Side-chain replacements in a nanobody against a Haloarcula protein

The target was the colicin D immunity protein domain-containing protein from Haloarcula.

Target sequence: MKAVQRANKYLDLIRSYTDGEIEASEFMHTYLTEFKEDYHDVAPDEPYEVLEPLFFACDVYCDDPELRGKHDIGKRQFFKEAAYARRRLEEMLNEMEESGSNE

Starting nanobody, numbered sequentially along the chain: EVQLVESGGGLVQPGGSLRLSCAASGFPFHLFAMSWVRQAPGKGLEWVAVISANGIPTDYVDSVKGRFTISRDNAKKSLYLQMNSLRAEDTAVYYCARGAGNFHSPPLAFDVRGQGTLVTVSS

The two are predicted to dock like this:
Amino acid sequence: MKAVQRANKYLDLIRSYTDGEIEASEFMHTYLTEFKEDYHDVAPDEPYEVLEPLFFACDVYCDDPELRGKHDIGKRQFFKEAAYARRRLEEMLNEMEESGSNE
Amino acid sequence: EVQLVESGGGLVQPGGSLRLSCAASGFPFHLFAMSWVRQAPGKGLEWVAVISANGIPTDYVDSVKGRFTISRDNAKKSLYLQMNSLRAEDTAVYYCARGAGNFHSPPLAFDVRGQGTLVTVSS
Repeated sequence: MKAVQRANKYLDLIRSYTDGEIEASEFMHTYLTEFKEDYHDVAPDEPYEVLEPLFFACDVYCDDPELRGKHDIGKRQFFKEAAYARRRLEEMLNEMEESGSNE
Repeated sequence: EVQLVESGGGLVQPGGSLRLSCAASGFPFHLFAMSWVRQAPGKGLEWVAVISANGIPTDYVDSVKGRFTISRDNAKKSLYLQMNSLRAEDTAVYYCARGAGNFHSPPLAFDVRGQGTLVTVSS
């Protein structure tokens, strides 16, 4: 199922960042690229509602406090956005499993 | 096919105004930071303004701050540049450009641009 596969892909990516395996800038660039490719010609699916807010956080992420304006977000807030998306994806995938798949 | 088509250029006197438009097609416009860049006769490309994917924030090169306003309408897949208080040094071909990264990417980090629209400011 493409929606479940997509949710797992993003969960793996987000976990790599929240667990400290990759840095915020690398995570931001990868997330932006994957999200734009995944939704280029595809209608929003079930994980889209979770993924879109984090996409817009990536769009305005700026690590340099001297360049950051009032609408931008820094590393601490960016981590919180990623952690929130991680929890929501975990909950979504658990709900899909508990609902069961038809054989 | 990804396309960006600029319009609204023309001849204007110093102190005048013009509104540039850019029609986008072939990609999910609302997911891309967009820029205006310009090239004056005999010069290299200069970044002018950038707008984030959902329209806030924006940023400008210092020489146009307070005079130019970048905006977008994601429903119409259109990008705009309102240019007020025009000066001779604003004379250039203006290009609509799709950002390759996020709002804070380097000023000329774009992957697609249009063919441009000429703005001439002359007394």

All structures and binding effects here were predicted by a model, and experiments might show otherwise.

The first variant carried F103L, and its predicted binding outlook was strongly negative. Phe103, in the nanobody's CDR3 loop, had formed a hydrogen bond between its backbone and that of target Asp59. With leucine, the complex could not be modelled reliably. Since leucine offers the same backbone groups, the phenyl ring may have helped hold the loop in position.

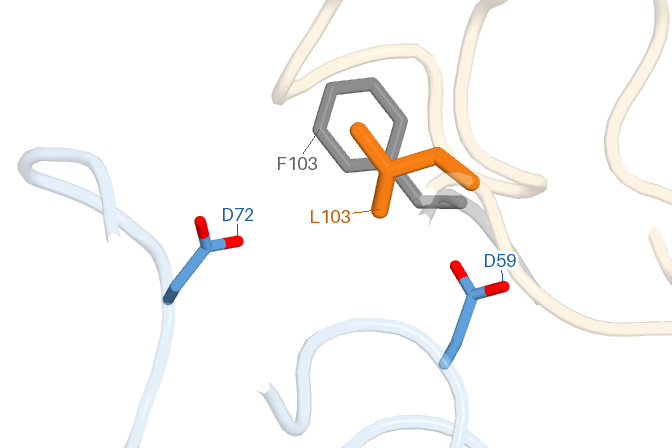
F103L near target Asp59 and Asp72, with the old side chain in gray, the new one in orange and target residues in blue. The close-ups each come from a single predicted structure, whose polar contacts are dashed; the discussion ignores those that don't recur across predictions.

Calculations indicated that F32L and S52R together strongly disfavored complex formation. In the binder, Phe32 of CDR1 had rested against target Lys36, while Ser52 of CDR2 had only grazed target Asp59 and Val60. No dependable binding geometry emerged. Either the loss of the ring or the bulk of arginine could have been responsible.

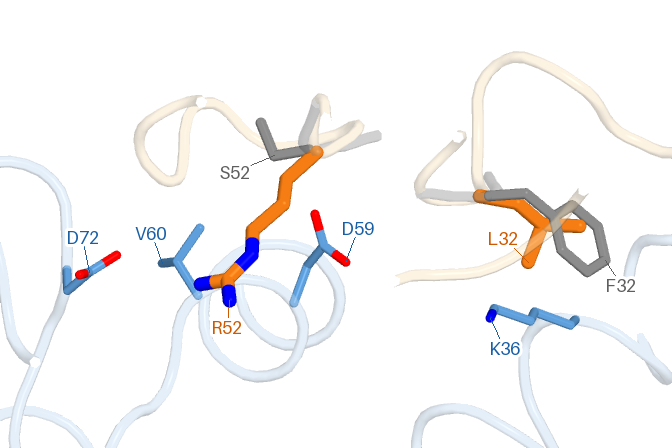
F32L and S52R laid onto the earlier design's pose, with target Lys36, Asp59, Val60 and Asp72.

On its own, S52N seemed to hurt predicted binding severely. Asparagine preserved the polar character of serine, yet the nanobody no longer had a well-defined placement on the target. The light contact of Ser52 with target Asp59 and Val60 may therefore have reflected a space that admitted only a small residue.

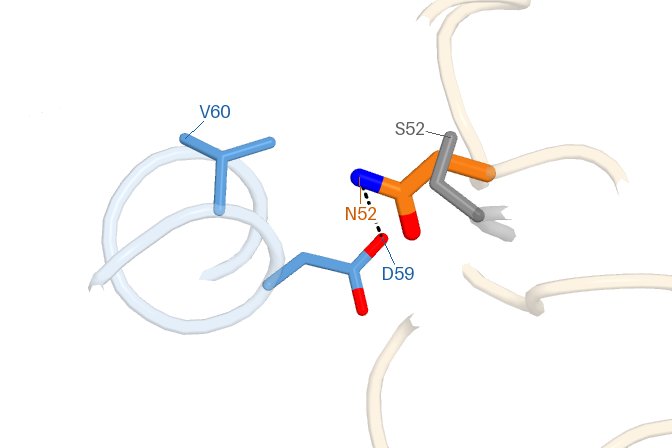
S52N beside target Asp59 and Val60.

For A53S combined with N102P, computed binding moved sharply downward. The backbone of binder Ala53 had been hydrogen-bonded to target Asp59. Asn102, in CDR3, had lain against target Met28 and Asp59 and bonded to the backbone of Cys58, Asp59 and Tyr61. Proline cannot donate hydrogen bonds and restricts loop shape, making it a plausible cause, but the variant gave no trustworthy structure and the replacements were not separated.

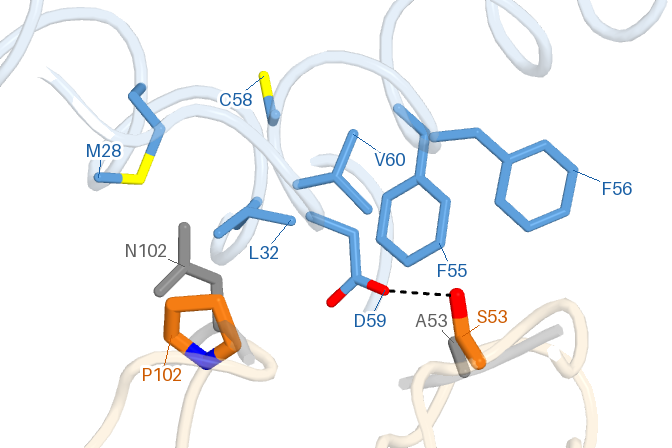
A53S and N102P among target residues including Met28, Phe56, Cys58 and Asp59.

Introducing G99K into CDR3 raised the predicted affinity, and this variant replaced the starting nanobody as the working design. Gly99 had brushed target Lys36, whereas Lys99 made no persistent contact with the target, and the backbone hydrogen bond from binder Gly101 to Lys36 disappeared. These contacts did not explain the gain, although replacing a flexible glycine might have steadied the loop.

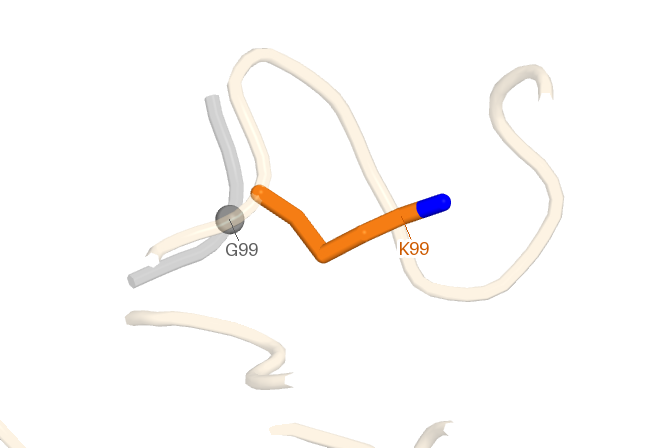
G99K, with no target residue close enough to be drawn.

With S52F, modelled binding deteriorated greatly relative to the working design. A large aromatic ring took the place of the serine bordering target Asp59 and Val60, and the bound arrangement became uncertain. Polar asparagine and nonpolar phenylalanine had now fared alike, which suggested that size, or loss of the hydroxyl, was the difficulty.

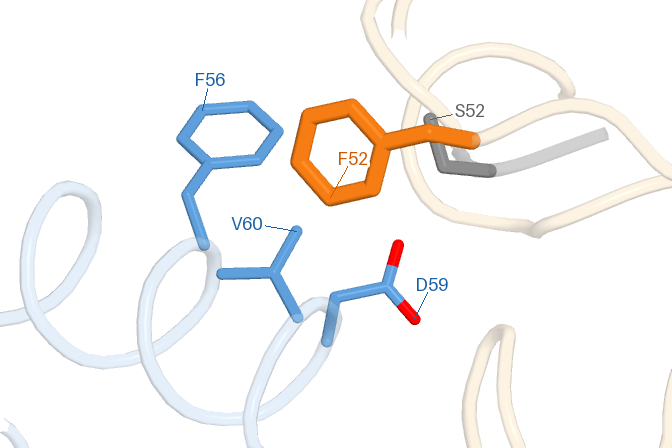
S52F with target Phe56, Asp59 and Val60.

The computed outlook for F103W was highly unfavorable. The main-chain bond between binder Phe103 and target Asp59 could not be assessed with tryptophan, because no convincing complex was obtained. Aromatic character alone was evidently insufficient. Taken with the leucine variant, this result pointed to a need for the particular size and shape of phenylalanine.

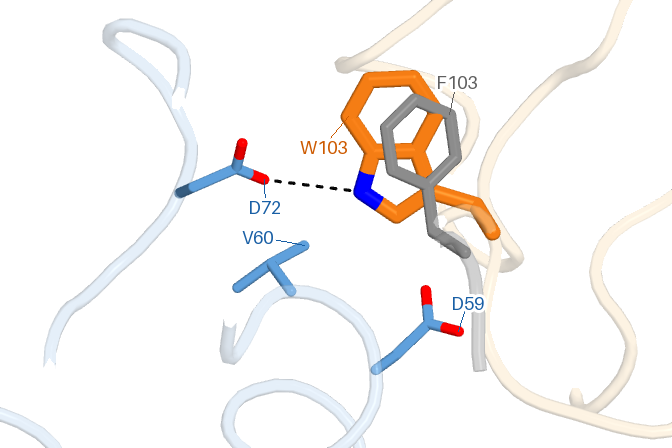
F103W near target Asp59, Val60 and Asp72.

According to the calculations, P57A favored complex formation, and it joined G99K in the working design. Pro57 of CDR2 had sat against target Val60 and His71, while the smaller alanine only skimmed those residues and Asp72. Reduced contact offered no direct explanation for the improvement. Release from the proline ring may have let neighboring binder residues settle more comfortably.

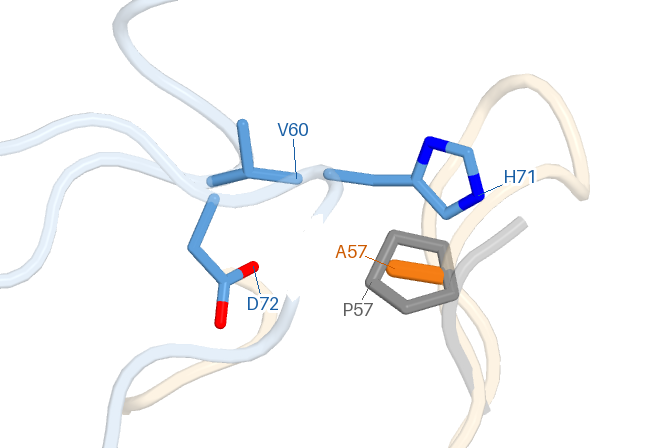
P57A beside target Val60, His71 and Asp72.

P28L appeared to hurt binding in the model and was not retained. Pro28 of CDR1 had leaned on target His40, and leucine met the adjacent Tyr39 instead. The new hydrophobic contact apparently did not make up for losing the old one, or for losing the rigidity that proline lends a loop.

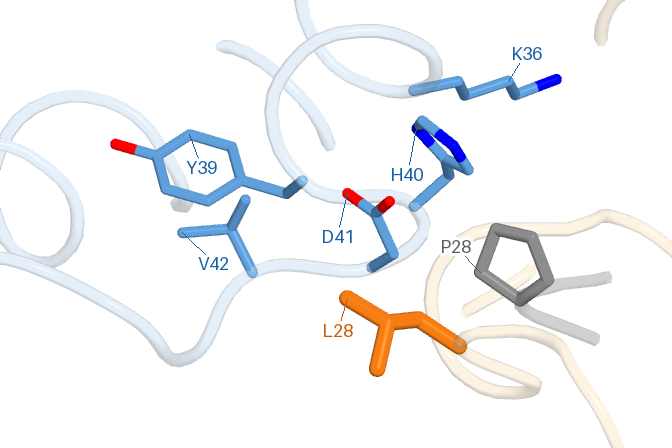
P28L with target residues including Tyr39 and His40.

The direction of predicted binding with A33K was steeply downward. Ala33 of CDR1 had made marginal contact with target Asp59. A lysine might in principle have paired with that carboxylate, but the variant could not be placed on the target with confidence. Its long side chain may have crowded an aspartate already engaged by CDR2 and CDR3.

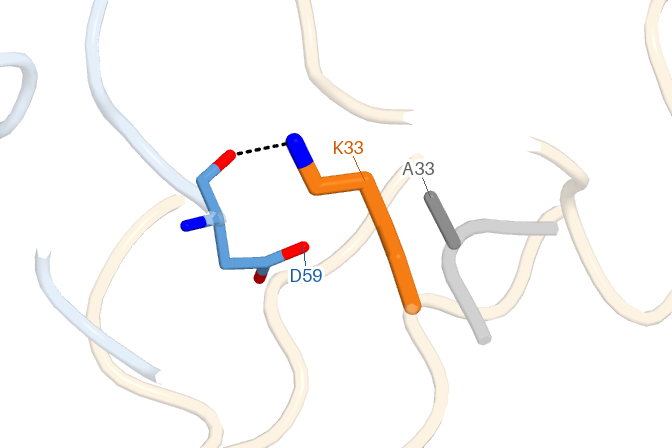
A33K near target Asp59.

Introducing S52T and H104G together greatly lowered the expected affinity. Binder Thr52 kept the glancing contact of serine with target Val60 and Asp59. His104 of CDR3 had fitted against target Val60, Cys62 and Asp72, with a hydrogen bond to Asp72, and glycine exchanged all of this for a backbone-to-backbone bond with Asp59. Elsewhere in the binder, Phe103 gained packing and a backbone hydrogen bond with Asp59, and Ala57 took over from Ile56 against target His71. Removal of the histidine side chain was a reasonable explanation, although threonine could not be cleared at so sensitive a position.

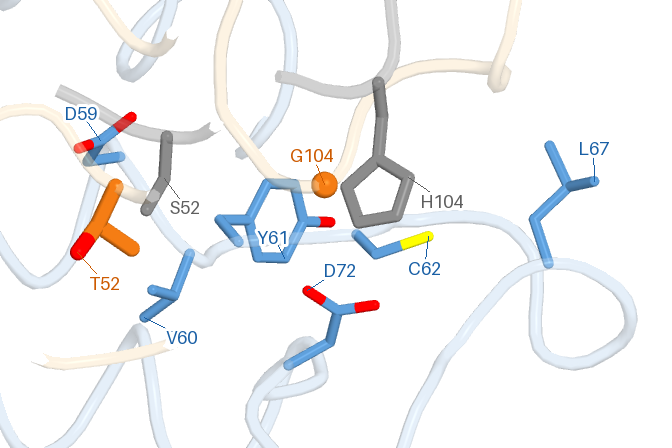
S52T and H104G with target residues including Asp59, Val60, Cys62 and Asp72.

After I56L, computed binding remained about the same, and the working design kept isoleucine. Ile56 of CDR2 had packed against target His71, whereas Leu56 reached that residue through a backbone hydrogen bond. The two similarly sized hydrophobic residues seemed to offer roughly equivalent ways of meeting this target loop.

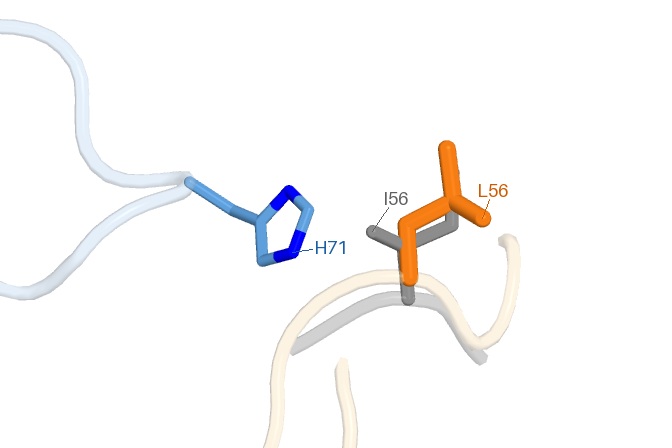
I56L beside target His71.

For L31V, the predicted outlook was markedly poorer. Leu31 of CDR1 had nestled against Phe35, Lys36 and Phe55 on the target's helices, and valine retained the same partners, so their identity did not account for the large loss. The shorter, beta-branched side chain probably filled this largely nonpolar patch less well.

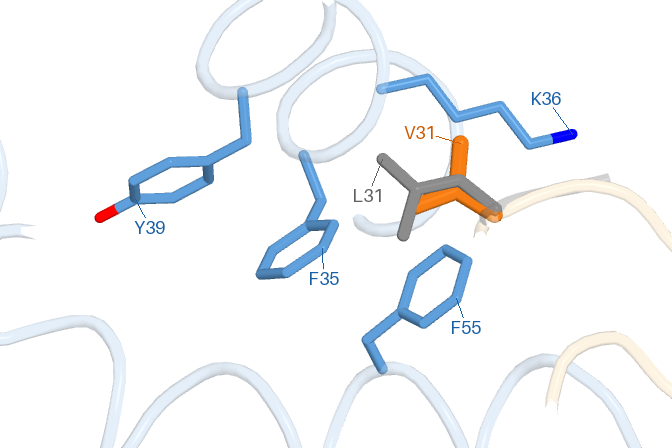
L31V among target Phe35, Lys36, Tyr39 and Phe55.

The calculations suggested that G101N disfavored association with the target. In the working design, Gly101 of CDR3 lay just within reach of target Leu32 and Lys36. Asparagine added a hydrogen bond to target His29 and restored the backbone bond to Lys36, so the contacts alone left the decline unexplained. Stripping water from the amide, or straining a turn suited to glycine, may have cost more than the bonds returned.

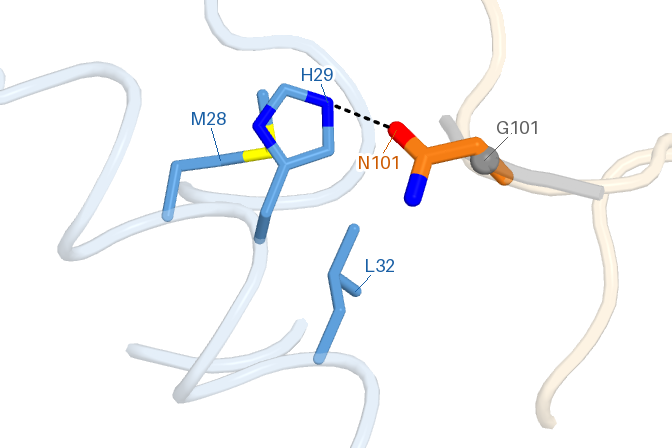
G101N near target Met28, His29 and Leu32.

Relative to the working design, modelled binding with N102L deteriorated severely, and no reliable complex was found. Leucine is close to asparagine in size but lacks the amide with which binder Asn102 could bond to the target backbone at Cys58, Asp59 and Tyr61. This single replacement supported the inference that the position depended on polar recognition, despite its contact with the nonpolar Met28 of the target.

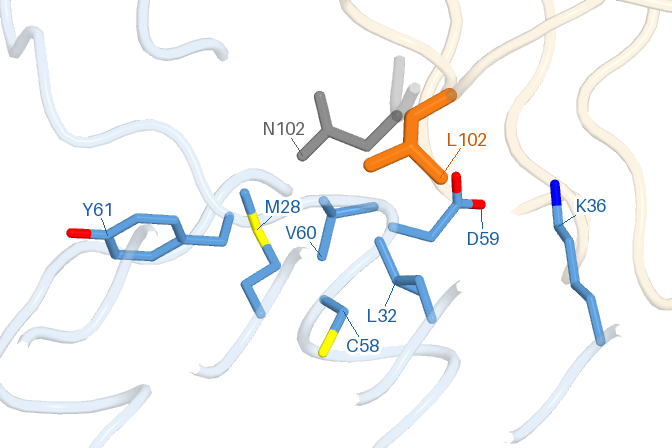
N102L with target residues including Met28, Cys58, Asp59 and Tyr61.

Introducing F32Y and H104R into the binder raised its predicted affinity, and both were kept. Tyr32 rested on target Lys36 as phenylalanine had. Arg104 gave up the histidine's contact with target Val60 but stayed against Cys62 and Asp72, formed a salt bridge with Asp72 and hydrogen-bonded to the backbone of target Leu67. A long, positively charged side chain appeared well suited to this carboxylate and its neighboring loop, though neither replacement was tested alone and the gain belonged to the pair.

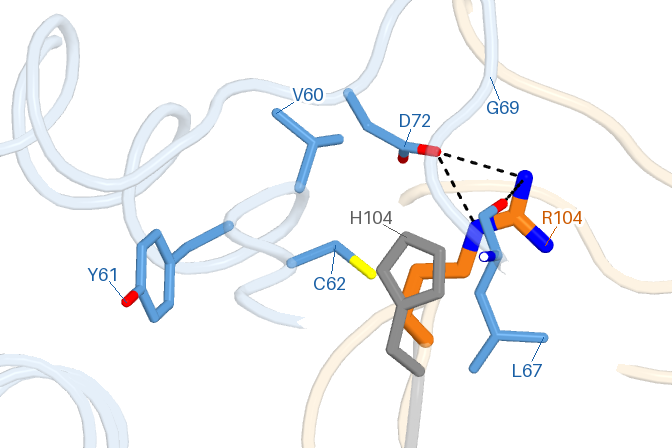
H104R with target residues including Val60, Cys62, Leu67 and Asp72.

The best design overall carried F32Y, P57A, G99K and H104R. It was predicted to bind far better than the starting nanobody, with moderate confidence in the modelled interface.

Final sequence: EVQLVESGGGLVQPGGSLRLSCAASGFPFHLYAMSWVRQAPGKGLEWVAVISANGIATDYVDSVKGRFTISRDNAKKSLYLQMNSLRAEDTAVYYCARKAGNFRSPPLAFDVRGQGTLVTVSS

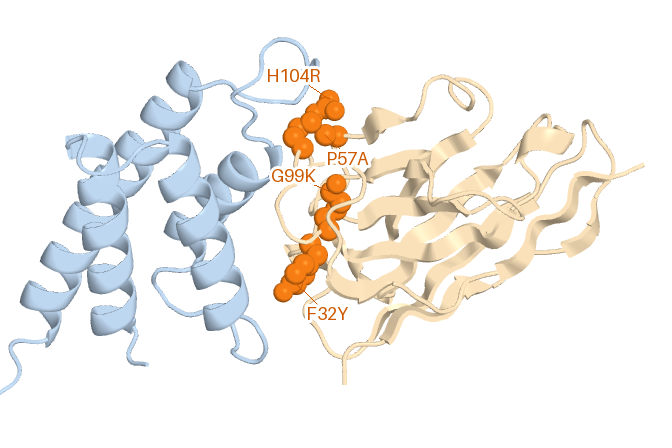
The whole final complex, with the target in pale blue, the binder in pale orange and side chains that differ from the start as orange spheres.

Taken together, the predictions favored a binder that surrounded target Asp59 with hydrogen bonds, supplied by Asn102 and by the backbones of Ala53 and Phe103. Binder position 102 called for its amide, and position 103 preferred phenylalanine to leucine or tryptophan. On the target's helices, the favored contacts were binder Leu31 against Phe35, Lys36 and Phe55, an aromatic ring at position 32 against Lys36, and Ala53 and Asn54 against Phe56. The target's loops were best met by proline at 28, either isoleucine or leucine at 56, and an arginine at 104 paired with Asp72, the last assessed only alongside Tyr32. Binder Ala57 and Lys99 were preferred despite making little or no target contact.

The predictions argued against bulkier residues at binder Ser52 and Ala33, both close to target Asp59, and against shortening Leu31, making Asn102 nonpolar or exchanging Gly101 for asparagine. Small residues with little contact were not necessarily spare room, and added hydrogen bonds did not by themselves improve computed binding.